User: The target is an antibiotic biosynthesis monooxygenase from Chitinibacteraceae, or possibly one domain of it: MTSSTVAKPDIPAATQGAVFRVDQFVVPNAVLPAFMKQVRRIDALLHEMPGCEQNLVLTRAHDADTTRVLTLVQWQSQTAMVVARDFVQQIYAAEGFAPPAFIQQLGVVADFGVFGVA

The starting binder is a nanobody: EVQLLESGGGLVQPGGSLRLSCAASGRTPSLIVMGWFRQAPGKGREFVATIRVSGGSTYYGDSVKGRFTISRDNSKNTAYLQMNSLRAEDTAVYYCAAVSEIKDDDDDDLLKLYWGQGTQVTVSS

Computed backbone of the complex, before any changes:
Amino acid sequence: MTSSTVAKPDIPAATQGAVFRVDQFVVPNAVLPAFMKQVRRIDALLHEMPGCEQNLVLTRAHDADTTRVLTLVQWQSQTAMVVARDFVQQIYAAEGFAPPAFIQQLGVVADFGVFGVA
Amino acid sequence: EVQLLESGGGLVQPGGSLRLSCAASGRTPSLIVMGWFRQAPGKGREFVATIRVSGGSTYYGDSVKGRFTISRDNSKNTAYLQMNSLRAEDTAVYYCAAVSEIKDDDDDDLLKLYWGQGTQVTVSS
């Protein structure tokens, strides 16, 4: 459905070993500052998590009124990614923050992905 | 800044128990989560348990669920890890972790992760 899978993508069996979480968002320019504030906040935490090998937040123009944001996090292993996911969920719960509701409220279109090295 | 100090590690026989403590000091009102990770020789750091500062809800790694209990004393800013039914594979350096909300130079809220120096737990006959 729509509300539960945003923060918890399953890792395909073929991607054991190094894994990449790559999410893309189309963000209305009017709410881009609010969206980027949350993205940068979590990105800073992930940078410090065990097993985070690289993390990037990238942007480009999408159309006149929207910006495409891509977030990439390279994890040493599936285990490292799952540990970080669970830890971030505890942070969200502590703050009363619900990423699916936040994304919907801002009118953001999201595409979530977990990738292995080809 | 937040400083974390672990204590309570040591040598224990299989099946035994230990209780670890992590005292937080410094700018502790901004803490939102405390927890424990561990690192065995030659391995990566593994999640053990977390507790929310507000409300006290807990989460555990699969390898310790049912054997370990995390708790917190809010008046002392101290988290505890009660480790029961210890096994040889629980041997590791245990690190306290805490997350706080801080302001960067642009006054934006960021999350900061703090680590203690670690305390050794050895489970051996």
């Amino acid at each position: 459905m729509t509300s539960s899978t945003v923060a918890k993508p399953d890792i395909p069996a073929a991607t054991q070993g190094a894994v990449f979480r790559v999410d893309q968002f189309v963000v209305p320019n009017a709410v881009l500052p609010a969206f980027m504030k949350q993205v940068r906040r979590i990105d800073a935490l992930l940078h410090e998590m065990p097993g985070c090998e690289q993390n990037l937040v990238l942007t480009r123009a999408h159309d006149a009124d929207t910006t495409r944001v891509l977030t990439l996090v390279q994890w040493q292993s599936q285990t490292a990614m799952v540990v970080a996911r669970d830890f971030v969920q505890q942070i969200y719960a502590a703050e009363g923050f619900a990423p699916p509701a936040f994304i919907q409220q801002l009118g953001v279109v999201a595409d979530f992905g977990v990738f292995g090295v080809a | 800044e937040v400083q974390l100090l672990e204590s309570g590690g040591g040598l224990v026989q299989p099946g035994g128990s230990l209780r670890l403590s992590c005292a937080a000091s410094g700018r502790t009102p901004s803490l939102i989560v405390m927890g424990w990770f561990r690192q065995a020789p030659g391995k990566g750091r593994e999640f053990v348990a977390t507790i929310r500062v507000s409300g006290g809800s807990t989460y555990y790694g699969d390898s310790v669920k049912g054997r370990f209990t995390i708790s917190r004393d809010n008046s002392k800013n101290t988290a505890y890890l009660q480790m029961n039914s210890l096994r040889a594979e629980d041997t590791a350096v245990y690190y306290c972790a805490a997350v706080s909300e801080i302001k960067d130079d642009d006054d934006d809220d960021l999350l900061k992760l703090y680590w203690g120096q670690g305390t050794q737990v050895t489970v051996s006959s």

Where does it sit?

Reply: On a mostly helical surface, where the target's nonpolar Leu45, Met49, Phe87 and Ile91 lie alongside charged Arg40, Arg41, Glu48 and Glu95. All three CDRs and several framework residues take part. Every structure and outcome here is a computed estimate, with nothing measured.

User: In the binder's CDR3, Asp108 forms a salt bridge with target Arg40. How does D108Y alter recognition?

Reply: Predicted recognition is essentially unchanged. Tyr108 finds no lasting partner, so the bridge seems dispensable here. The parent, meaning the best design so far, changes only when a substitution improves on it.

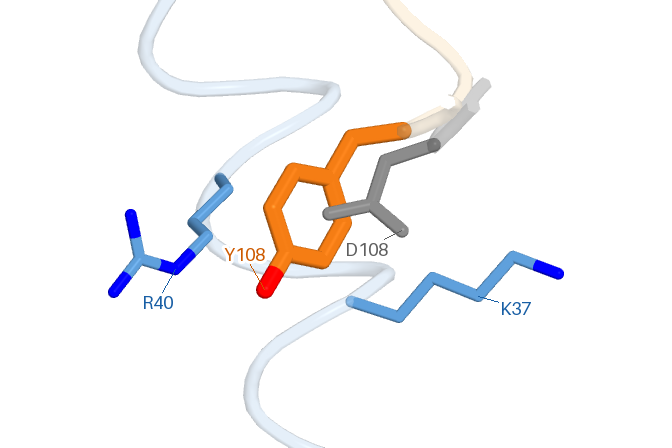
D108Y near target Lys37 and Arg40, with the old side chain gray, the new one orange and target residues blue. In every panel, a dashed line is a polar contact in that particular model; the text goes by what most predictions agree on, which may be fewer bonds.

User: Leu111 in CDR3 rests against target Arg41 and Leu45. Does L111A favour or disfavour binding?

Reply: It strongly disfavours predicted binding. The variant cannot be placed reliably, so its contacts are unknown. Alanine's lone methyl probably leaves too much space unfilled.

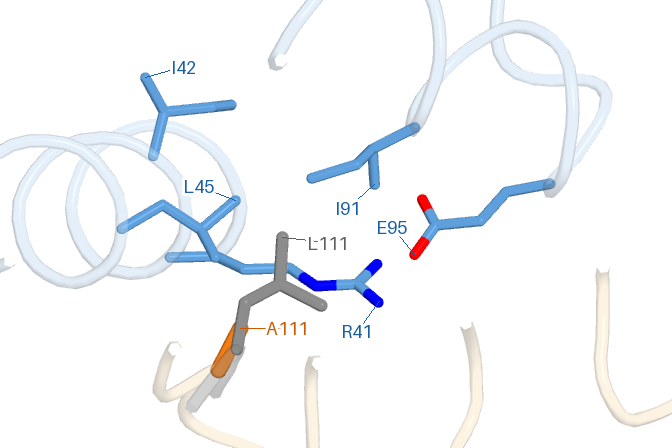
L111A with target Arg41, Ile42, Leu45, Ile91 and Glu95.

User: Its neighbour Leu110 only grazes target Arg40, Arg41 and Ala44. Does L110G push affinity up or down?

Reply: Down, in the prediction. Gly110 just brushes Arg41, while binder Ile32, Val99 and Glu101 lose their packing against target Ile91, Leu45 and Arg41, respectively. Glycine's flexibility may unsettle the loop.

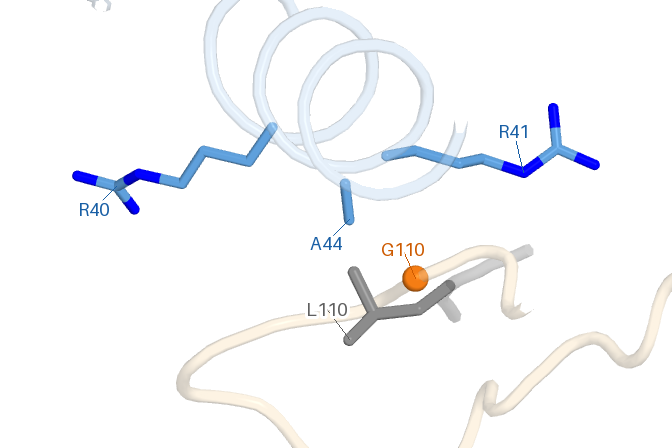
L110G with target Arg40, Arg41 and Ala44.

User: Tyr59 in CDR2 touches target Asp86 and Gln90, hydrogen-bonding to the former. Does the Y59S variant hold on more tightly?

Reply: Seemingly not; its modelled grip stays similar. Ser59 still meets Gln90, though binder Val99 slips off target Leu45. The ring and its hydrogen bond appear to add little.

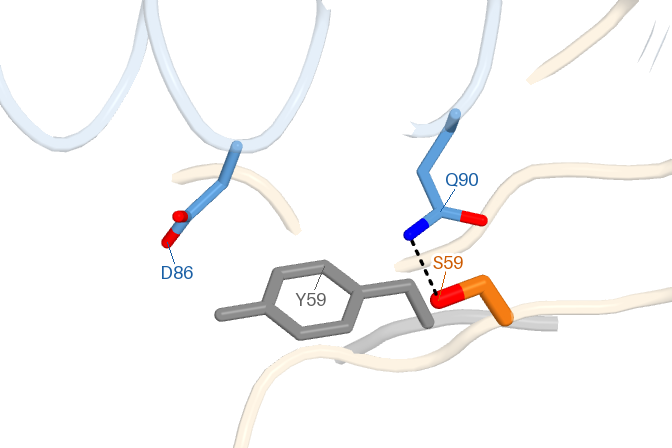
Y59S with target Asp86 and Gln90.

User: Back to binder Leu111, against target Arg41 and Leu45. What does L111T do to recognition?

Reply: Predicted recognition worsens. Thr111 touches Arg41 and hydrogen-bonds to it and to target Glu95, but loses Leu45. Binder Glu101 shifts its packing from Arg41 to Glu95, and binder Ile32 and Val99 shed nonpolar contacts. Hydrogen bonds apparently cannot replace hydrophobic bulk here.

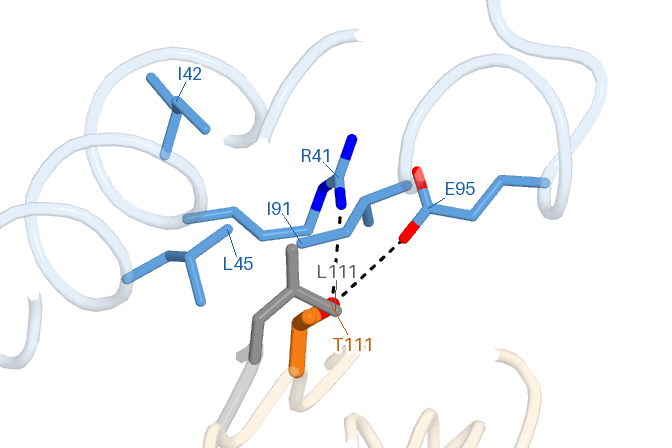
L111T with target Arg41, Leu45 and Glu95.

User: Asp109 in CDR3 hardly reaches target Arg41. Is D109Y favourable for binding?

Reply: It is predicted to be neutral. Tyr109 is just as peripheral, which may explain why the ring gains nothing. Binder Val99 and Glu101 lose some packing without evident cost.

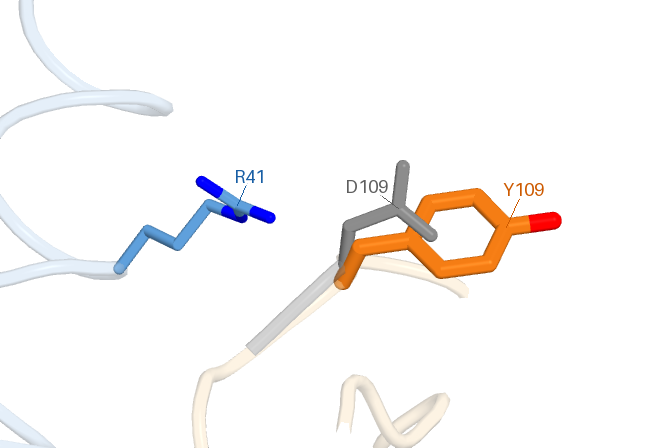
D109Y with target Arg41.

User: Val99 in CDR3 nestles against target Leu45, Phe87 and Ile91. Which way does V99W move affinity?

Reply: Sharply down, by prediction. No trustworthy bound arrangement emerges. Tryptophan is plausibly too large for the space that valine occupies.

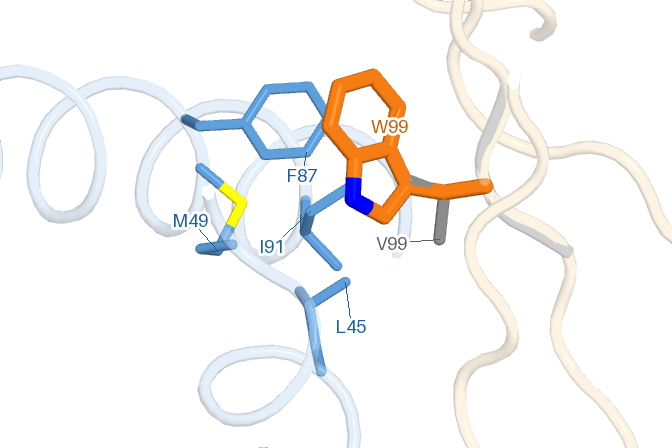
V99W laid onto the parent's pose, with target Leu45, Met49, Phe87 and Ile91.

User: Glu101 in CDR3 lies against target Arg41 and salt-bridges to it, but is near the like charge of target Glu95. Does E101D tighten the hold?

Reply: Seemingly not; the computed hold is similar. Asp101 loses the packing against Arg41 but keeps both the bridge and the unfavourable neighbour, so the electrostatic balance probably changes little.

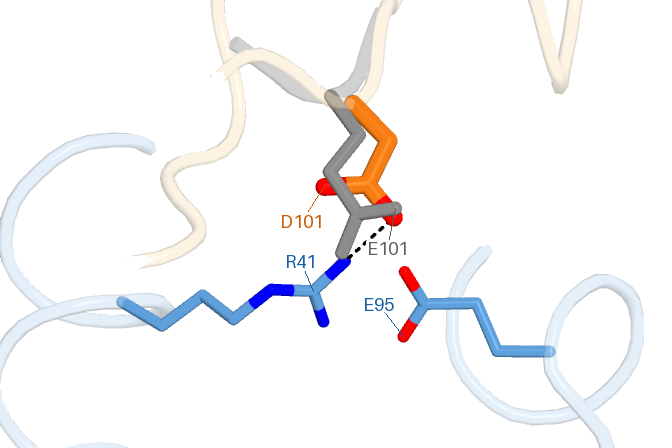
E101D with target Arg41 and Glu95.

User: Ser57 in CDR2 skims target Gln90. How does S57H affect recognition?

Reply: Predicted recognition stays about the same. His57 makes no persistent contact, suggesting a marginal position. Binder Tyr59 loses its hydrogen bond to target Asp86, and some CDR3 packing goes too.

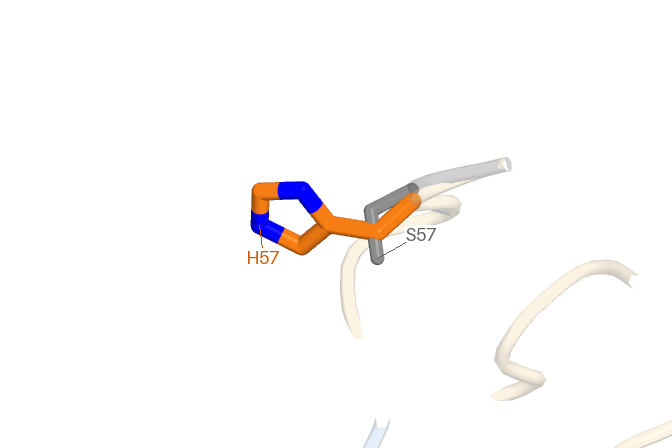
S57H with the parent laid onto the new pose and no target residue near enough to draw.

User: This round tries L111I, at the binder leucine touching target Arg41 and Leu45. Does it favour binding?

Reply: It disfavours predicted binding. Ile111 keeps both partners, but elsewhere binder Ile32 and Phe47 lose target Ile91 and Val83, and Tyr59 loses its hydrogen bond, while Thr50 gains target Gln90. Branching closer to the backbone may shift how the binder sits.

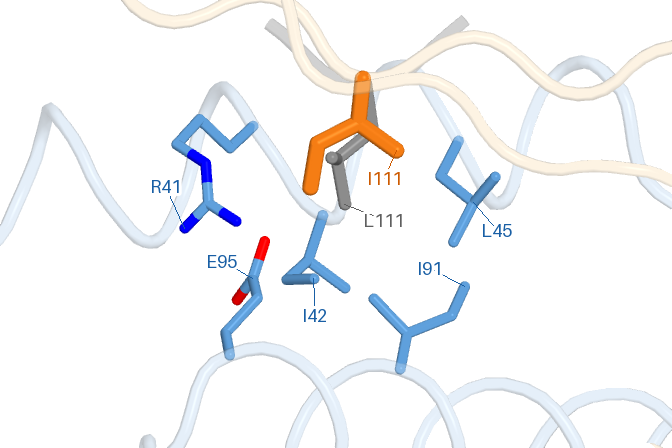
L111I with target Arg41, Ile42, Leu45 and Ile91.

User: With L111W replacing that same leucine beside Arg41 and Leu45, does the binder hold on more tightly?

Reply: Seemingly yes; its predicted grip improves. Trp111 keeps those partners, reaches target Ile42, Ile91, Tyr92 and Glu95, and hydrogen-bonds to Glu95. Binder Asp108 gains a salt bridge to target Lys37 and Leu110 meets Arg41, although binder Ile32, Val99 and Glu101 lose some packing. The indole likely fills a hollow that leucine only partly occupies, while offering an NH donor. This variant becomes the parent.

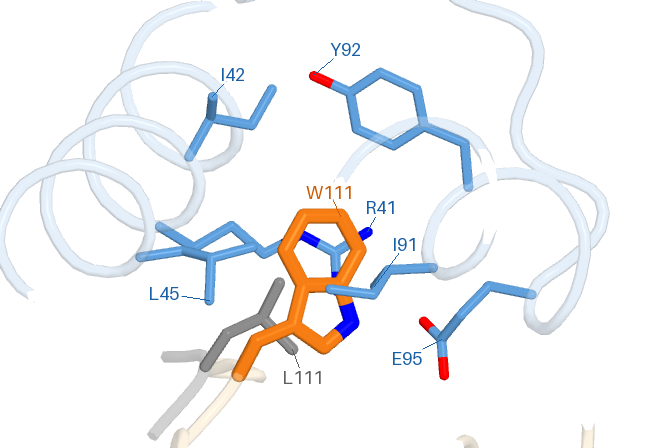
L111W with target Arg41, Ile42, Leu45, Ile91, Tyr92 and Glu95.

User: Binder Asp109 still only grazes target Arg41. How does D109P alter recognition?

Reply: Predicted recognition improves. Pro109 settles against Arg41. Since tyrosine gains nothing here in the earlier parent, proline's backbone restraint may matter more than removal of the charge. D109P joins L111W in the parent.

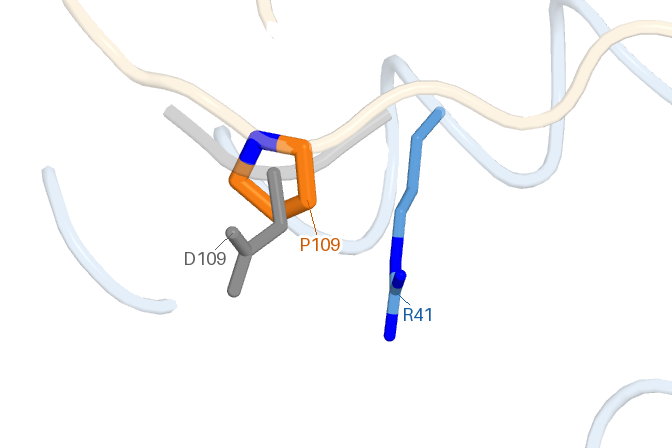
D109P with target Arg41.

User: Binder Val99 now contacts target Phe87 and Ile91. Does V99I help or hinder binding?

Reply: It greatly hinders predicted binding. Ile99 has the same partners, so the contacts do not explain the drop. Taken with V99W, it suggests there is no room for even a little extra bulk.

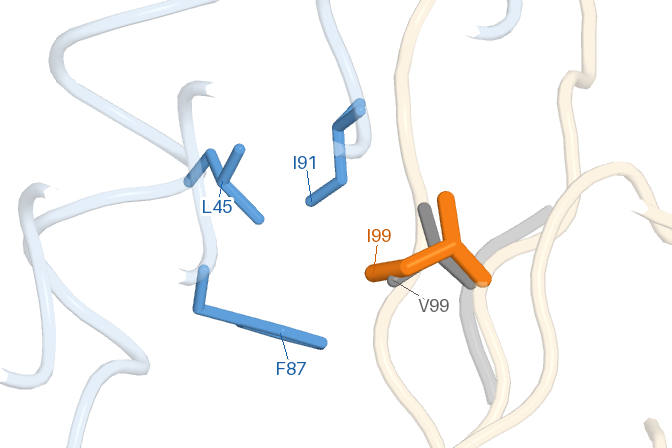
V99I with target Leu45, Phe87 and Ile91.

User: In this parent, Tyr59 leans on target Gln90. Does Y59R send affinity up or down?

Reply: Down, as modelled. Arg59 still touches Gln90, leaving the cause unclear. Given the earlier tolerance of serine, a long, positive side chain is a likelier problem than the missing ring.

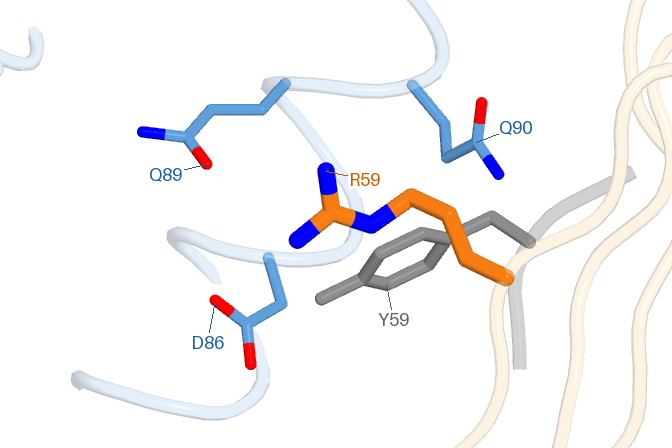
Y59R with target Asp86, Gln89 and Gln90.

User: Binder Asp108 now lies against target Lys37 and forms a salt bridge with it. Does D108Y give this parent a tighter grip?

Reply: Seemingly not; the predicted grip loosens. Tyr108 touches Lys37 but cannot pair with its charge. Binder Glu101 also loses its bridge to target Arg41, and Ile32 leaves target Glu95. A substitution that is neutral in the first round now costs something, perhaps because the aspartate has a more useful partner.

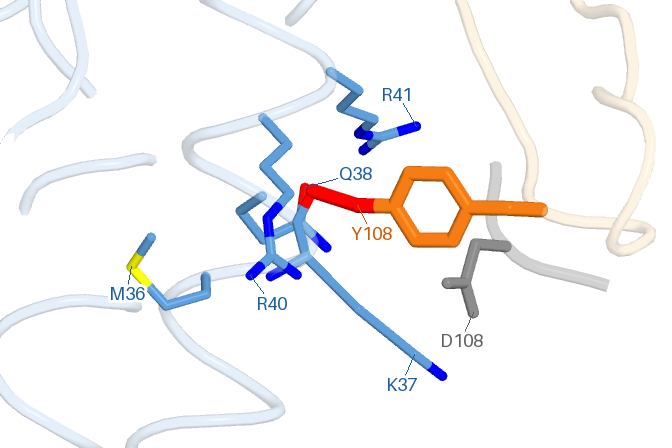
D108Y with target Lys37, Arg40 and Arg41.

User: Lys112 in CDR3 salt-bridges to target Glu48. What happens to recognition with K112T?

Reply: Predicted recognition becomes far worse. Thr112 has no stable target contact, binder Leu113 loses its backbone hydrogen bond to Glu48, and Ile32 leaves target Glu95. A hydrogen bond from binder Arg52 to the backbone of target Ala93 does not compensate. The lost bonds may contribute, or branched threonine may distort the loop.

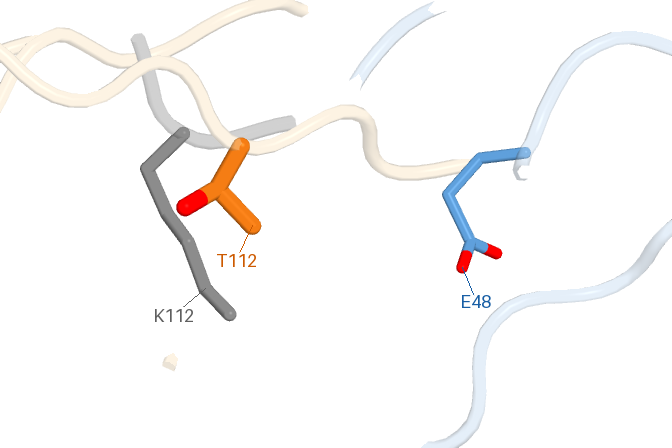
K112T with target Glu48.

User: Binder Glu101 still bridges to target Arg41 while close to target Glu95. Does E101P favour or disfavour binding?

Reply: It favours predicted binding and is carried into the parent. Pro101 only brushes Glu95. Unlike aspartate, it removes the likely repulsion, and it may also stiffen the loop. The bonds from binder Lys112 and Leu113 to target Glu48 disappear here too, so their loss alone probably does not explain K112T.

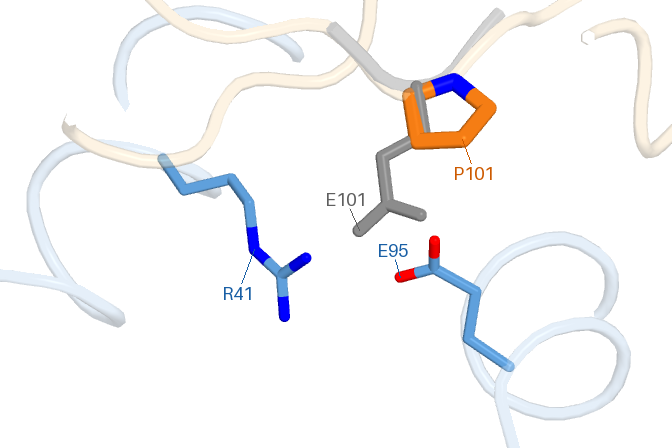
E101P with target Arg41 and Glu95.

User: Binder Leu110 lightly touches target Arg41 and Ala44. Does L110M raise or lower affinity?

Reply: Neither, it seems from the prediction. Met110 sits more closely against Ala44, but either nonpolar chain appears adequate at this edge. The parent keeps leucine.

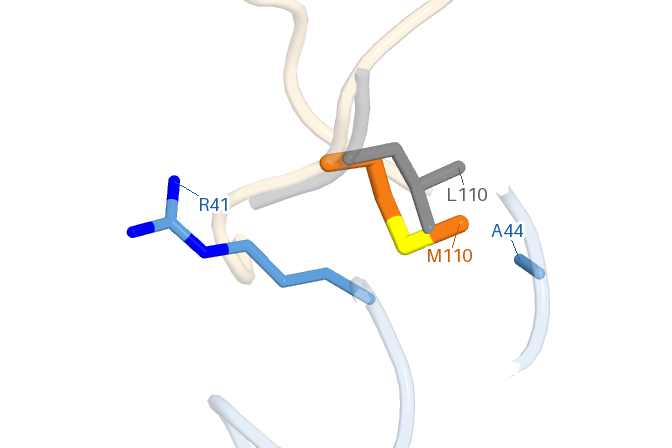
L110M with target Arg41 and Ala44.

User: Which design is best overall?

Reply: E101P+D109P+L111W, predicted to bind far better than the start, with a confidently modelled interface: EVQLLESGGGLVQPGGSLRLSCAASGRTPSLIVMGWFRQAPGKGREFVATIRVSGGSTYYGDSVKGRFTISRDNSKNTAYLQMNSLRAEDTAVYYCAAVSPIKDDDDDPLWKLYWGQGTQVTVSS

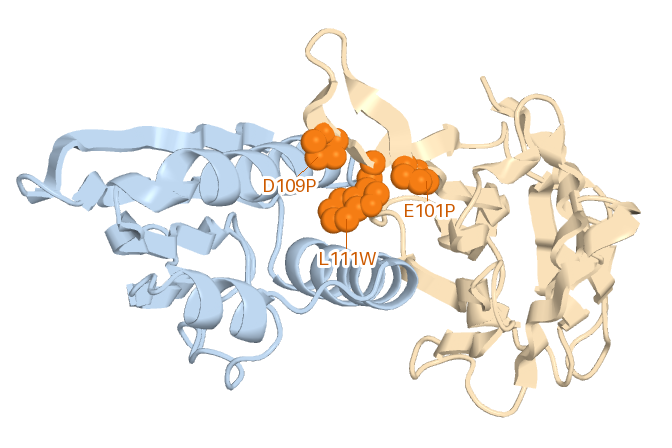
The final complex, target pale blue and binder pale orange, with the side chains of E101P+D109P+L111W as orange spheres.

User: What does this target want from a binder?

Reply: The predictions favour a closely fitted, largely nonpolar CDR3. Binder position 111 does best with tryptophan, spanning target Arg41, Ile42, Leu45, Ile91 and Tyr92 and hydrogen-bonding to Glu95. Position 99 prefers compact valine against target Phe87 and Ile91. Binder Phe37, Phe47, Thr50 and Leu113 also surround Phe87, though no round tests them.

Around that core, the predictions favour proline at 101 and 109, aspartate at 108 when it faces target Lys37, lysine at 112, and leucine or methionine at 110. They argue against enlarging 99, small or beta-branched residues at 111, glycine at 110, threonine at 112 and arginine at 59.